# Point mutations in a minibinder against an AMP-binding enzyme C-terminal domain

The target is the AMP-binding enzyme C-terminal domain-containing protein from Pseudomonadota.

Target sequence: MIISGGYNVYPKEVEDILNELNQIDETAVFGIPDNDLGERVAAAIVMVKNEQFNQVEIETFVNNKLARYKQPRRYVVLDSLPRNTMGKVQKNELRSKFSRP

Starting binder sequence: SLINYLELSDEEIIEKFEKYFKAFEKGDKNGFIKAFNMLFQLAEDDNELKDRATDLLISFQKEEKKGNAKKVRGKLKENMMEIIEEAIKKRQ

This is the structural model for those sequences.
């Protein structure tokens, strides 16, 4: 659970919306520190092979489906998501790597 | 991204923005998309500029849905240029 601007944001709800986009292969939603919000919602995106990241397109889709406070305020494009030996996405590594502005 | 606006000169950034926005004013939706994706890329290291860019996109799309796109287009251009100029200054 992410707390952004005093609102509870559940990463799975945001991830489920992002995964509706056929150009996205994998996504992980996590909170990073923010001076104004406490936390800001961030999304790590792995694009389907040969698909180009288009932030306008993704934000337009998300804006039609989620309230503004749930929407990612930072997008990071990765070749793959970090996983442990059990195959679980390591959101602690994502938070550590991308917590700087 | 195949386009890296961060490697362009200040003058090249401004020239491309003007070209994209002019194309948008003539009805080319790709001009709008390119102008905003440039804005997002230029703002990538600044949370305040990123939030302002997203808020402009959302606000314009609401007005567009109401049929007010032409009415608000001039102010949109001004607000986007302010973000571009601020991003350019910060990279100096």

All structures and mutation effects described here are computed predictions, with no binding measurements behind them.

## Design 1

The first mutation is leucine 2 to tyrosine, in a binder loop where Leu2 rests against target Gln52. Compared with the starting binder, it is predicted to be beneficial. Tyr2 only grazes Gln52, so the contacts do not explain the gain. This design becomes the reference, the best sequence so far, on which subsequent mutations are made and judged.

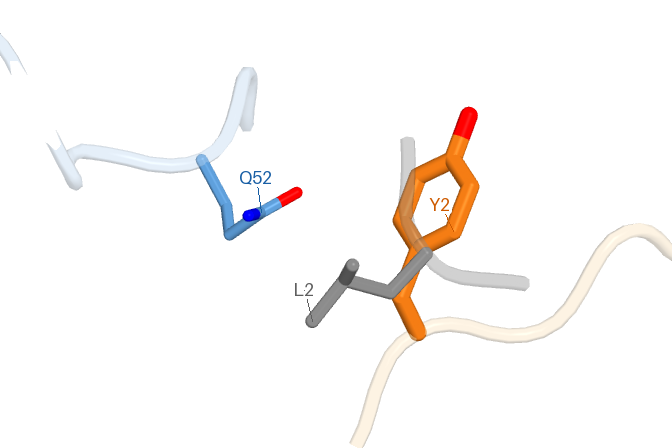
Leucine 2 to tyrosine near target Gln52, with the old side chain in gray, the new one in orange and target residues in blue. In every panel, a dashed line is a polar contact in that particular model; the text counts only contacts that most of the models share.

## Design 2

Binder Leu57, in helix 3, lies against target Val56. Changing leucine 57 to isoleucine is predicted to be strongly deleterious, and the complex can no longer be modelled with confidence. The two side chains are equally large and similarly hydrophobic, which suggests that shape matters here. Isoleucine branches next to the backbone and may fit poorly against Val56.

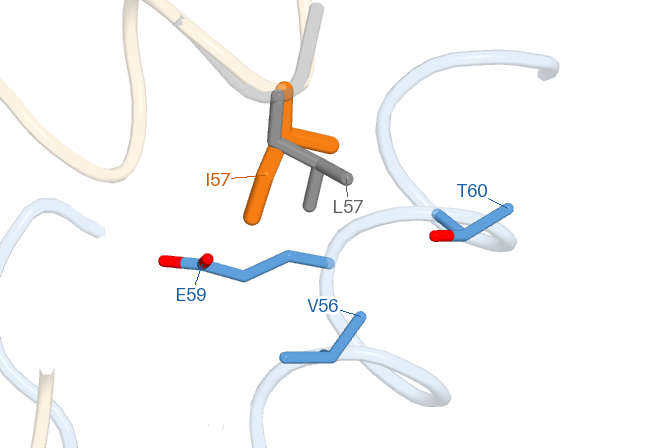
Leucine 57 to isoleucine, with target Val56, Glu59 and Thr60.

## Design 3

This design changes phenylalanine 40 to leucine in binder helix 2, where the ring covers target Gln55, Val56 and Glu59. The predicted effect is strongly deleterious, with no reliable binding arrangement emerging. Leucine is still hydrophobic, but it probably lacks the broad, flat surface needed to span this stretch of target helix.

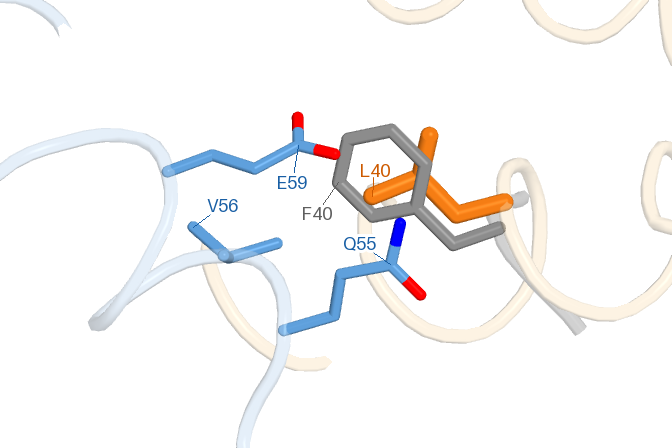
Phenylalanine 40 to leucine, with target Gln55, Val56 and Glu59.

## Design 4

Binder Asp45 sits in a loop and has no persistent contact with the target. Mutating aspartate 45 to glutamate is predicted to be neutral. Glu45 brushes target Pro101, and binder Glu44 gains a salt bridge to target Arg74, without a net benefit. The loop appears to tolerate a longer side chain of the same charge, and the reference keeps Asp45.

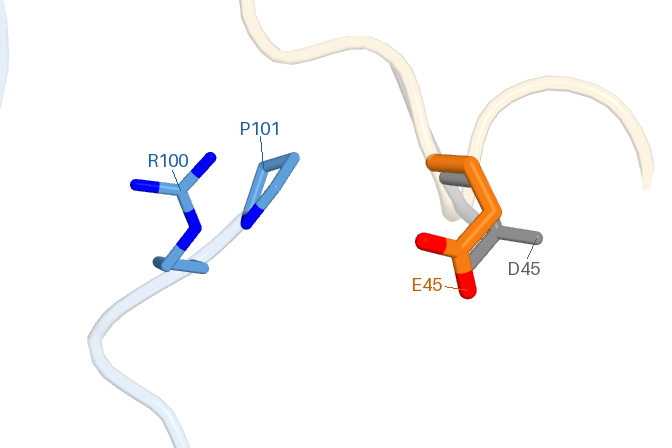
Aspartate 45 to glutamate, with target Arg100 and Pro101.

## Design 5

Here the mutation is phenylalanine 40 to glutamine, replacing the binder ring that lies over target Gln55, Val56 and Glu59. It is predicted to be highly deleterious and leaves the binder's placement uncertain. Since neither a polar amide nor the aliphatic leucine substitutes well, the size and shape of the aromatic ring are likely what count.

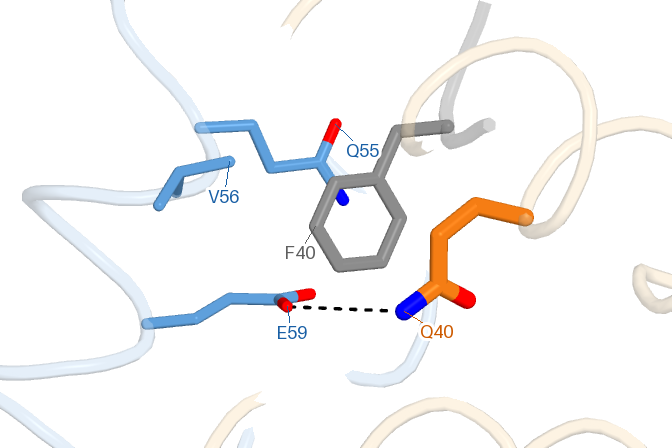
Phenylalanine 40 to glutamine, with target Gln55, Val56 and Glu59.

## Design 6

In binder helix 3, Asp51 forms salt bridges with target Arg40 and Arg73. Changing aspartate 51 to glutamine is predicted to be strongly deleterious, and no dependable model of the complex results. Glutamine can form hydrogen bonds, but it is longer and uncharged, so it probably cannot anchor the binder among these arginines.

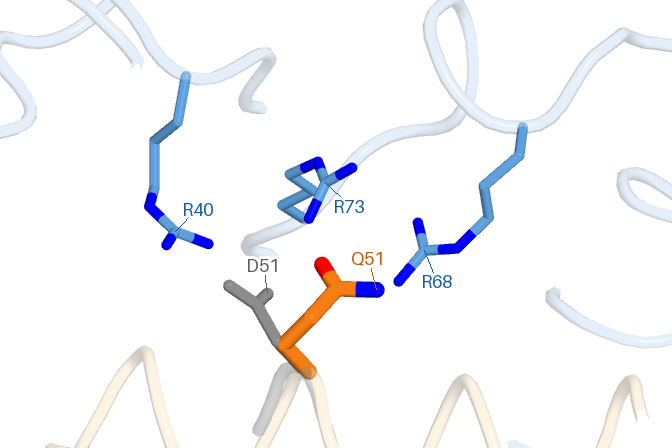
Aspartate 51 to glutamine, overlaid on the earlier design's pose, with target Arg40, Arg68 and Arg73.

## Design 7

The mutation is asparagine 37 to serine, in binder helix 2. Asn37 hydrogen bonds to target Asn54 and to the backbone of Gln55 and Val56, and it also leans on Val56. A large deleterious effect is predicted, and the binder has no well-defined position on the target. Serine's short hydroxyl side chain probably cannot reproduce the network that the amide makes at the start of this target helix.

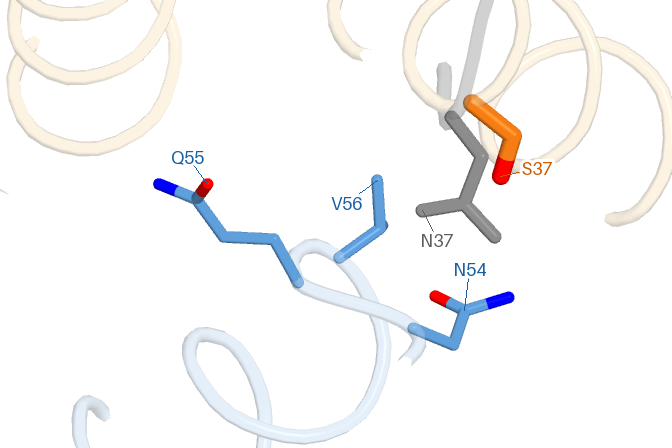
Asparagine 37 to serine, with target Asn54, Gln55 and Val56.

## Design 8

Binder Ile33, in helix 2, makes only marginal contact with target Asn54 and Val56. Mutating isoleucine 33 to asparagine is predicted to be beneficial, and this design becomes the reference. Asn33 settles against Asn54, a polar neighbor that may suit an amide better than a hydrocarbon.

Other contacts shift too. Binder Glu44 gains a backbone hydrogen bond and Asp45 a salt bridge, both with target Arg40, while binder Asn47 exchanges its packing on Arg40 for target Leu37. Binder Asn37 stops packing on Val56, and binder Lys50 no longer lies near the like charge of target Arg74. The gain may therefore reflect a wider reseating of the binder.

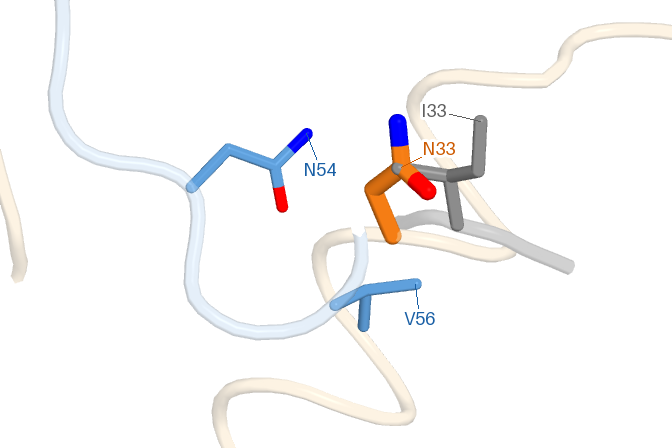
Isoleucine 33 to asparagine, with target Asn54 and Val56.

## Design 9

This design changes aspartate 51 to tyrosine. In the current reference, binder Asp51 pairs with target Arg68 and Arg73. The mutation is predicted to be strongly deleterious. Tyr51 lies against both arginines and hydrogen bonds to Arg73, and binder Lys50 gains a hydrogen bond to the backbone of target Pro72. However, the salt bridges disappear, as do binder Asn37's hydrogen bond to target Asn54 and binder Thr54's contact with Arg68. Together with the glutamine result, this points to a need for a compact, negatively charged side chain.

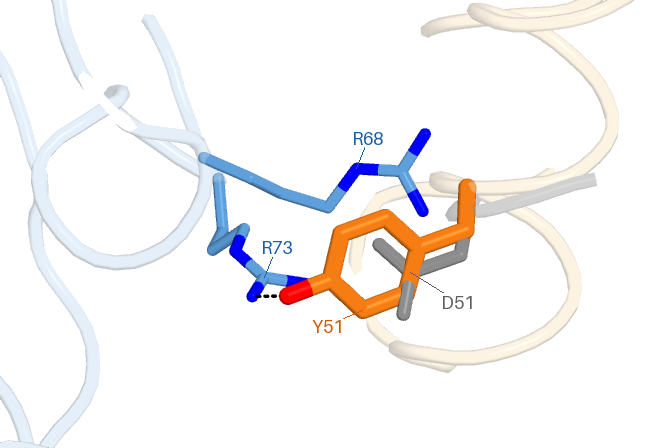
Aspartate 51 to tyrosine, with target Arg68 and Arg73.

## Design 10

Gln61, in binder helix 3, hydrogen bonds to target Thr60. Changing glutamine 61 to tyrosine is predicted to be deleterious, though less severely than the substitutions at position 51. The ring rests on Thr60 without the hydrogen bond, and this packing appears to be an inadequate replacement.

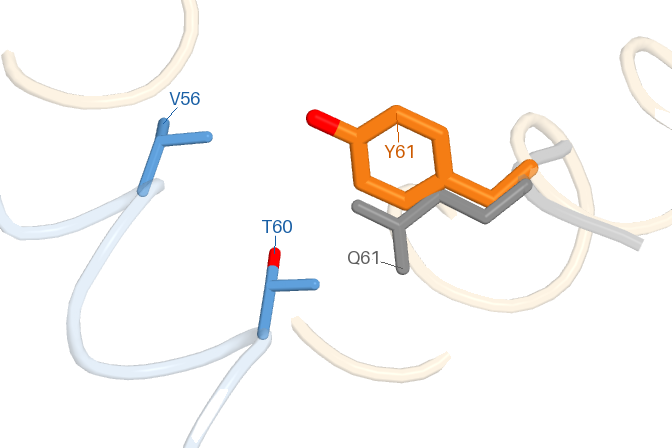
Glutamine 61 to tyrosine, with target Val56 and Thr60.

## Design 11

The mutation is glutamate 44 to glutamine, at the end of binder helix 2. Glu44 makes a backbone hydrogen bond with target Arg40, and it both packs and forms a salt bridge with target Arg74. The change is predicted to be beneficial and is carried forward in the reference. Gln44 keeps the hydrogen bond and the packing but gives up the salt bridge. The contacts alone do not account for the gain, although a neutral amide may be less costly to shield from water than a carboxylate.

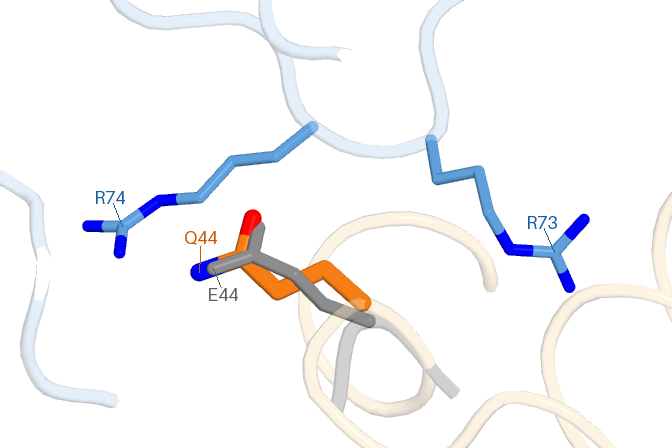
Glutamate 44 to glutamine, with target Arg73 and Arg74.

## Design 12

Binder Ile58, in helix 3, sits against target Asn63. For isoleucine 58 to methionine, the predicted effect is strongly deleterious, even though Met58 reaches target Arg68 and Gln71 as well as Asn63. Binder Asn33 loses its contact with target Asn54, and binder Gln44 and Asp45 lose their bonds to target Arg40. Binder Asn37 again packs on target Val56, Asn47 on Arg40, and Lys50 returns to the vicinity of target Arg74. The longer side chain seems to undo much of the reseating seen in design 8.

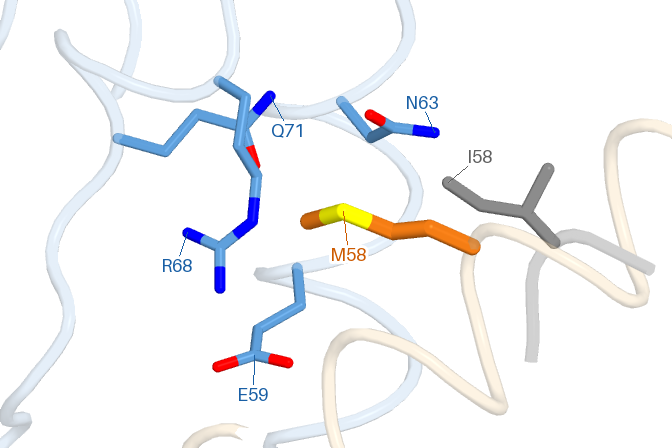
Isoleucine 58 to methionine, with target Glu59, Asn63, Arg68 and Gln71.

## Design 13

This design changes threonine 54 to isoleucine in binder helix 3, where Thr54 contacts target Arg68. It is predicted to be highly deleterious. Ile54 lies against target Glu59 instead, while binder Asn33 parts from target Asn54 and binder Asn47 from target Leu37. A larger, wholly nonpolar group probably fits badly between the charged Glu59 and Arg68.

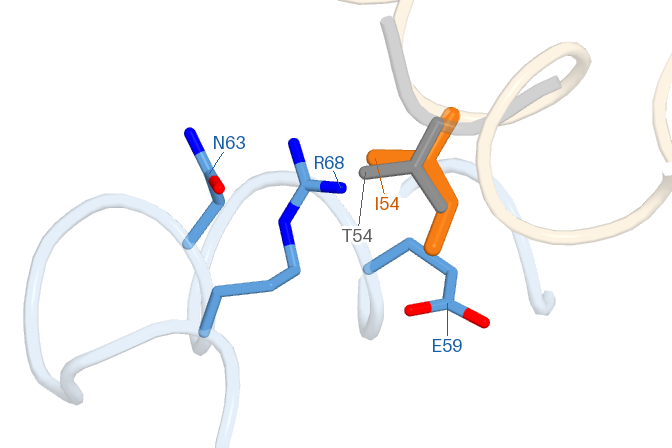
Threonine 54 to isoleucine, with target Glu59, Asn63 and Arg68.

## Design 14

In binder helix 3, Asn47 hydrogen bonds to target Asp34 and Arg73, makes a backbone hydrogen bond with Arg73, and packs against Leu37 and Arg73. Mutating asparagine 47 to aspartate is predicted to have a large deleterious effect. Asp47 stays on Leu37 and forms a salt bridge with Arg73, but the former hydrogen bonds are gone. Binder Asn37 also loses its bond to target Asn54, and binder Phe40 its contact with target Val56. A likely cause is that the carboxylate cannot donate a hydrogen bond to Asp34 and repels it instead.

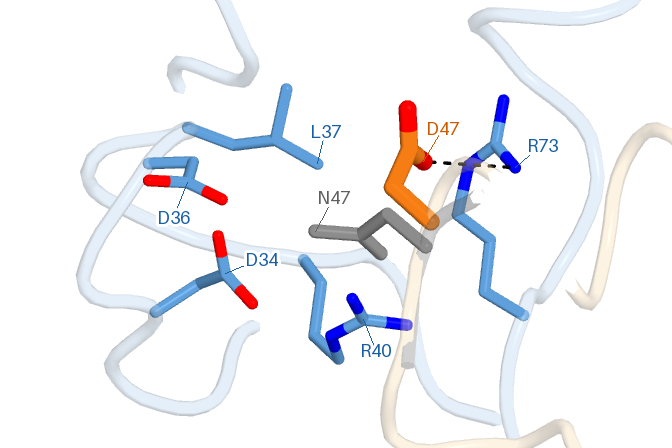
Asparagine 47 to aspartate, with target Asp34, Asp36, Leu37, Arg40 and Arg73.

## Design 15

Here the mutation is leucine 57 to glutamate, at the binder position that rests on target Val56. It is predicted to be strongly deleterious, and the complex cannot be modelled reliably. A charge is probably unwelcome against valine and near target Glu59. Taken with the isoleucine result, this suggests that the site needs both leucine's nonpolar character and its shape.

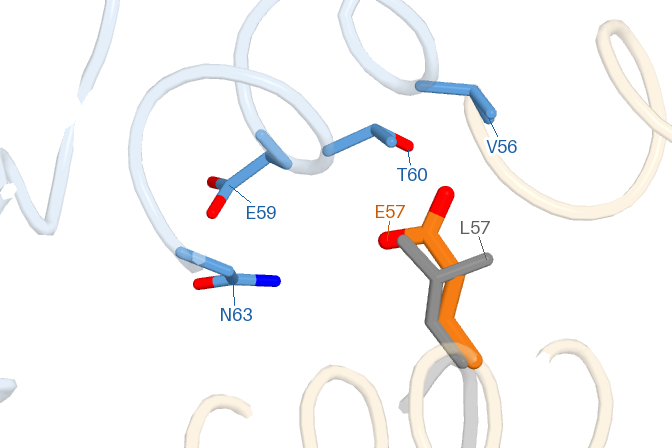
Leucine 57 to glutamate, overlaid on the earlier design's pose, with target Val56, Glu59, Thr60 and Asn63.

## Design 16

Binder Asp46 lies in a loop and makes no lasting contact with the target. Changing aspartate 46 to serine is predicted to be neutral. Ser46 is likewise free of the target, which probably explains the lack of effect, and the reference keeps Asp46.

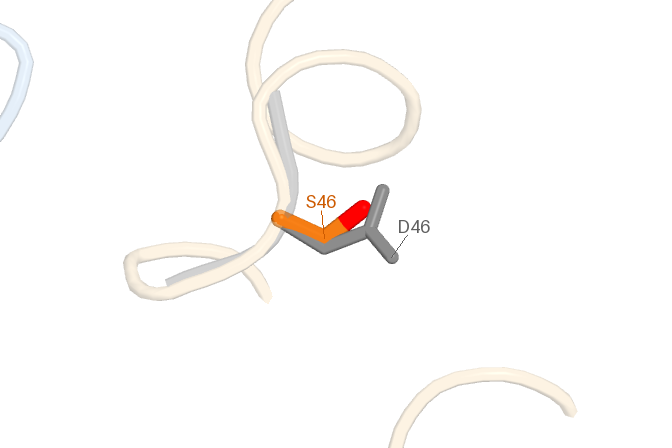
Aspartate 46 to serine, with no target residue close enough to be drawn.

## The final design and what the target favors

The best binder overall is design 11, which combines leucine 2 to tyrosine, isoleucine 33 to asparagine and glutamate 44 to glutamine. It is predicted to be much better than the starting binder, and its interface is modelled with confidence.

Final binder sequence: SYINYLELSDEEIIEKFEKYFKAFEKGDKNGFNKAFNMLFQLAQDDNELKDRATDLLISFQKEEKKGNAKKVRGKLKENMMEIIEEAIKKRQ

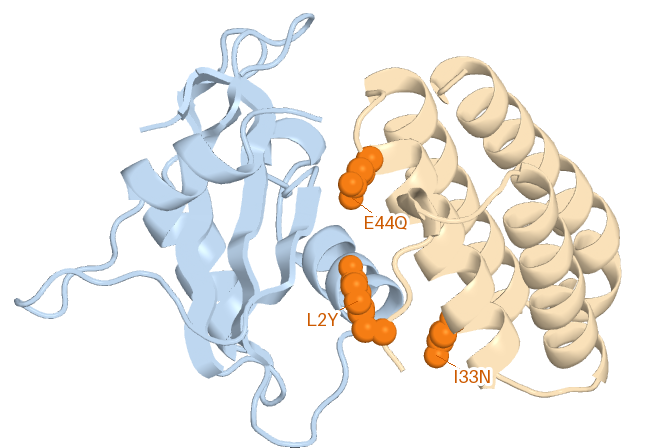
The final complex, with the target in pale blue, the binder in pale orange and the side chains that differ from the start as orange spheres.

Along the target helix around Val56, the predictions favor closely fitted nonpolar side chains on the binder: an aromatic ring at position 40, leucine at 57 and isoleucine at 58. Binder Phe36 also contacts Val56 but is untested. Amides suit the margins of this patch, with binder Asn33 and Asn37 at target Asn54 and the adjoining backbone, and binder Gln61 at target Thr60.

On the arginine-rich surface, the predictions favor a short acidic side chain at binder position 51, facing target Arg68 and Arg73, with a small polar threonine at 54. Further salt bridges join binder Asp55 to target Arg68, Asp45 to Arg40 and Lys50 to Glu59, although their individual contributions are not isolated. Neutral amides are preferred over acids at binder positions 44 and 47, the latter bridging target Asp34 and Arg73. Away from the main contacts, tyrosine is favored at binder position 2 for unclear reasons, and loop positions 45 and 46 tolerate modest changes.

The predictions argue against shrinking binder Phe40 or Asn37, reshaping or charging Leu57, neutralizing Asp51, enlarging Thr54, lengthening Ile58 and trading the hydrogen bond of Gln61 for ring packing. They also disfavor adding a negative charge beside target Asp34, even when it gains a salt bridge.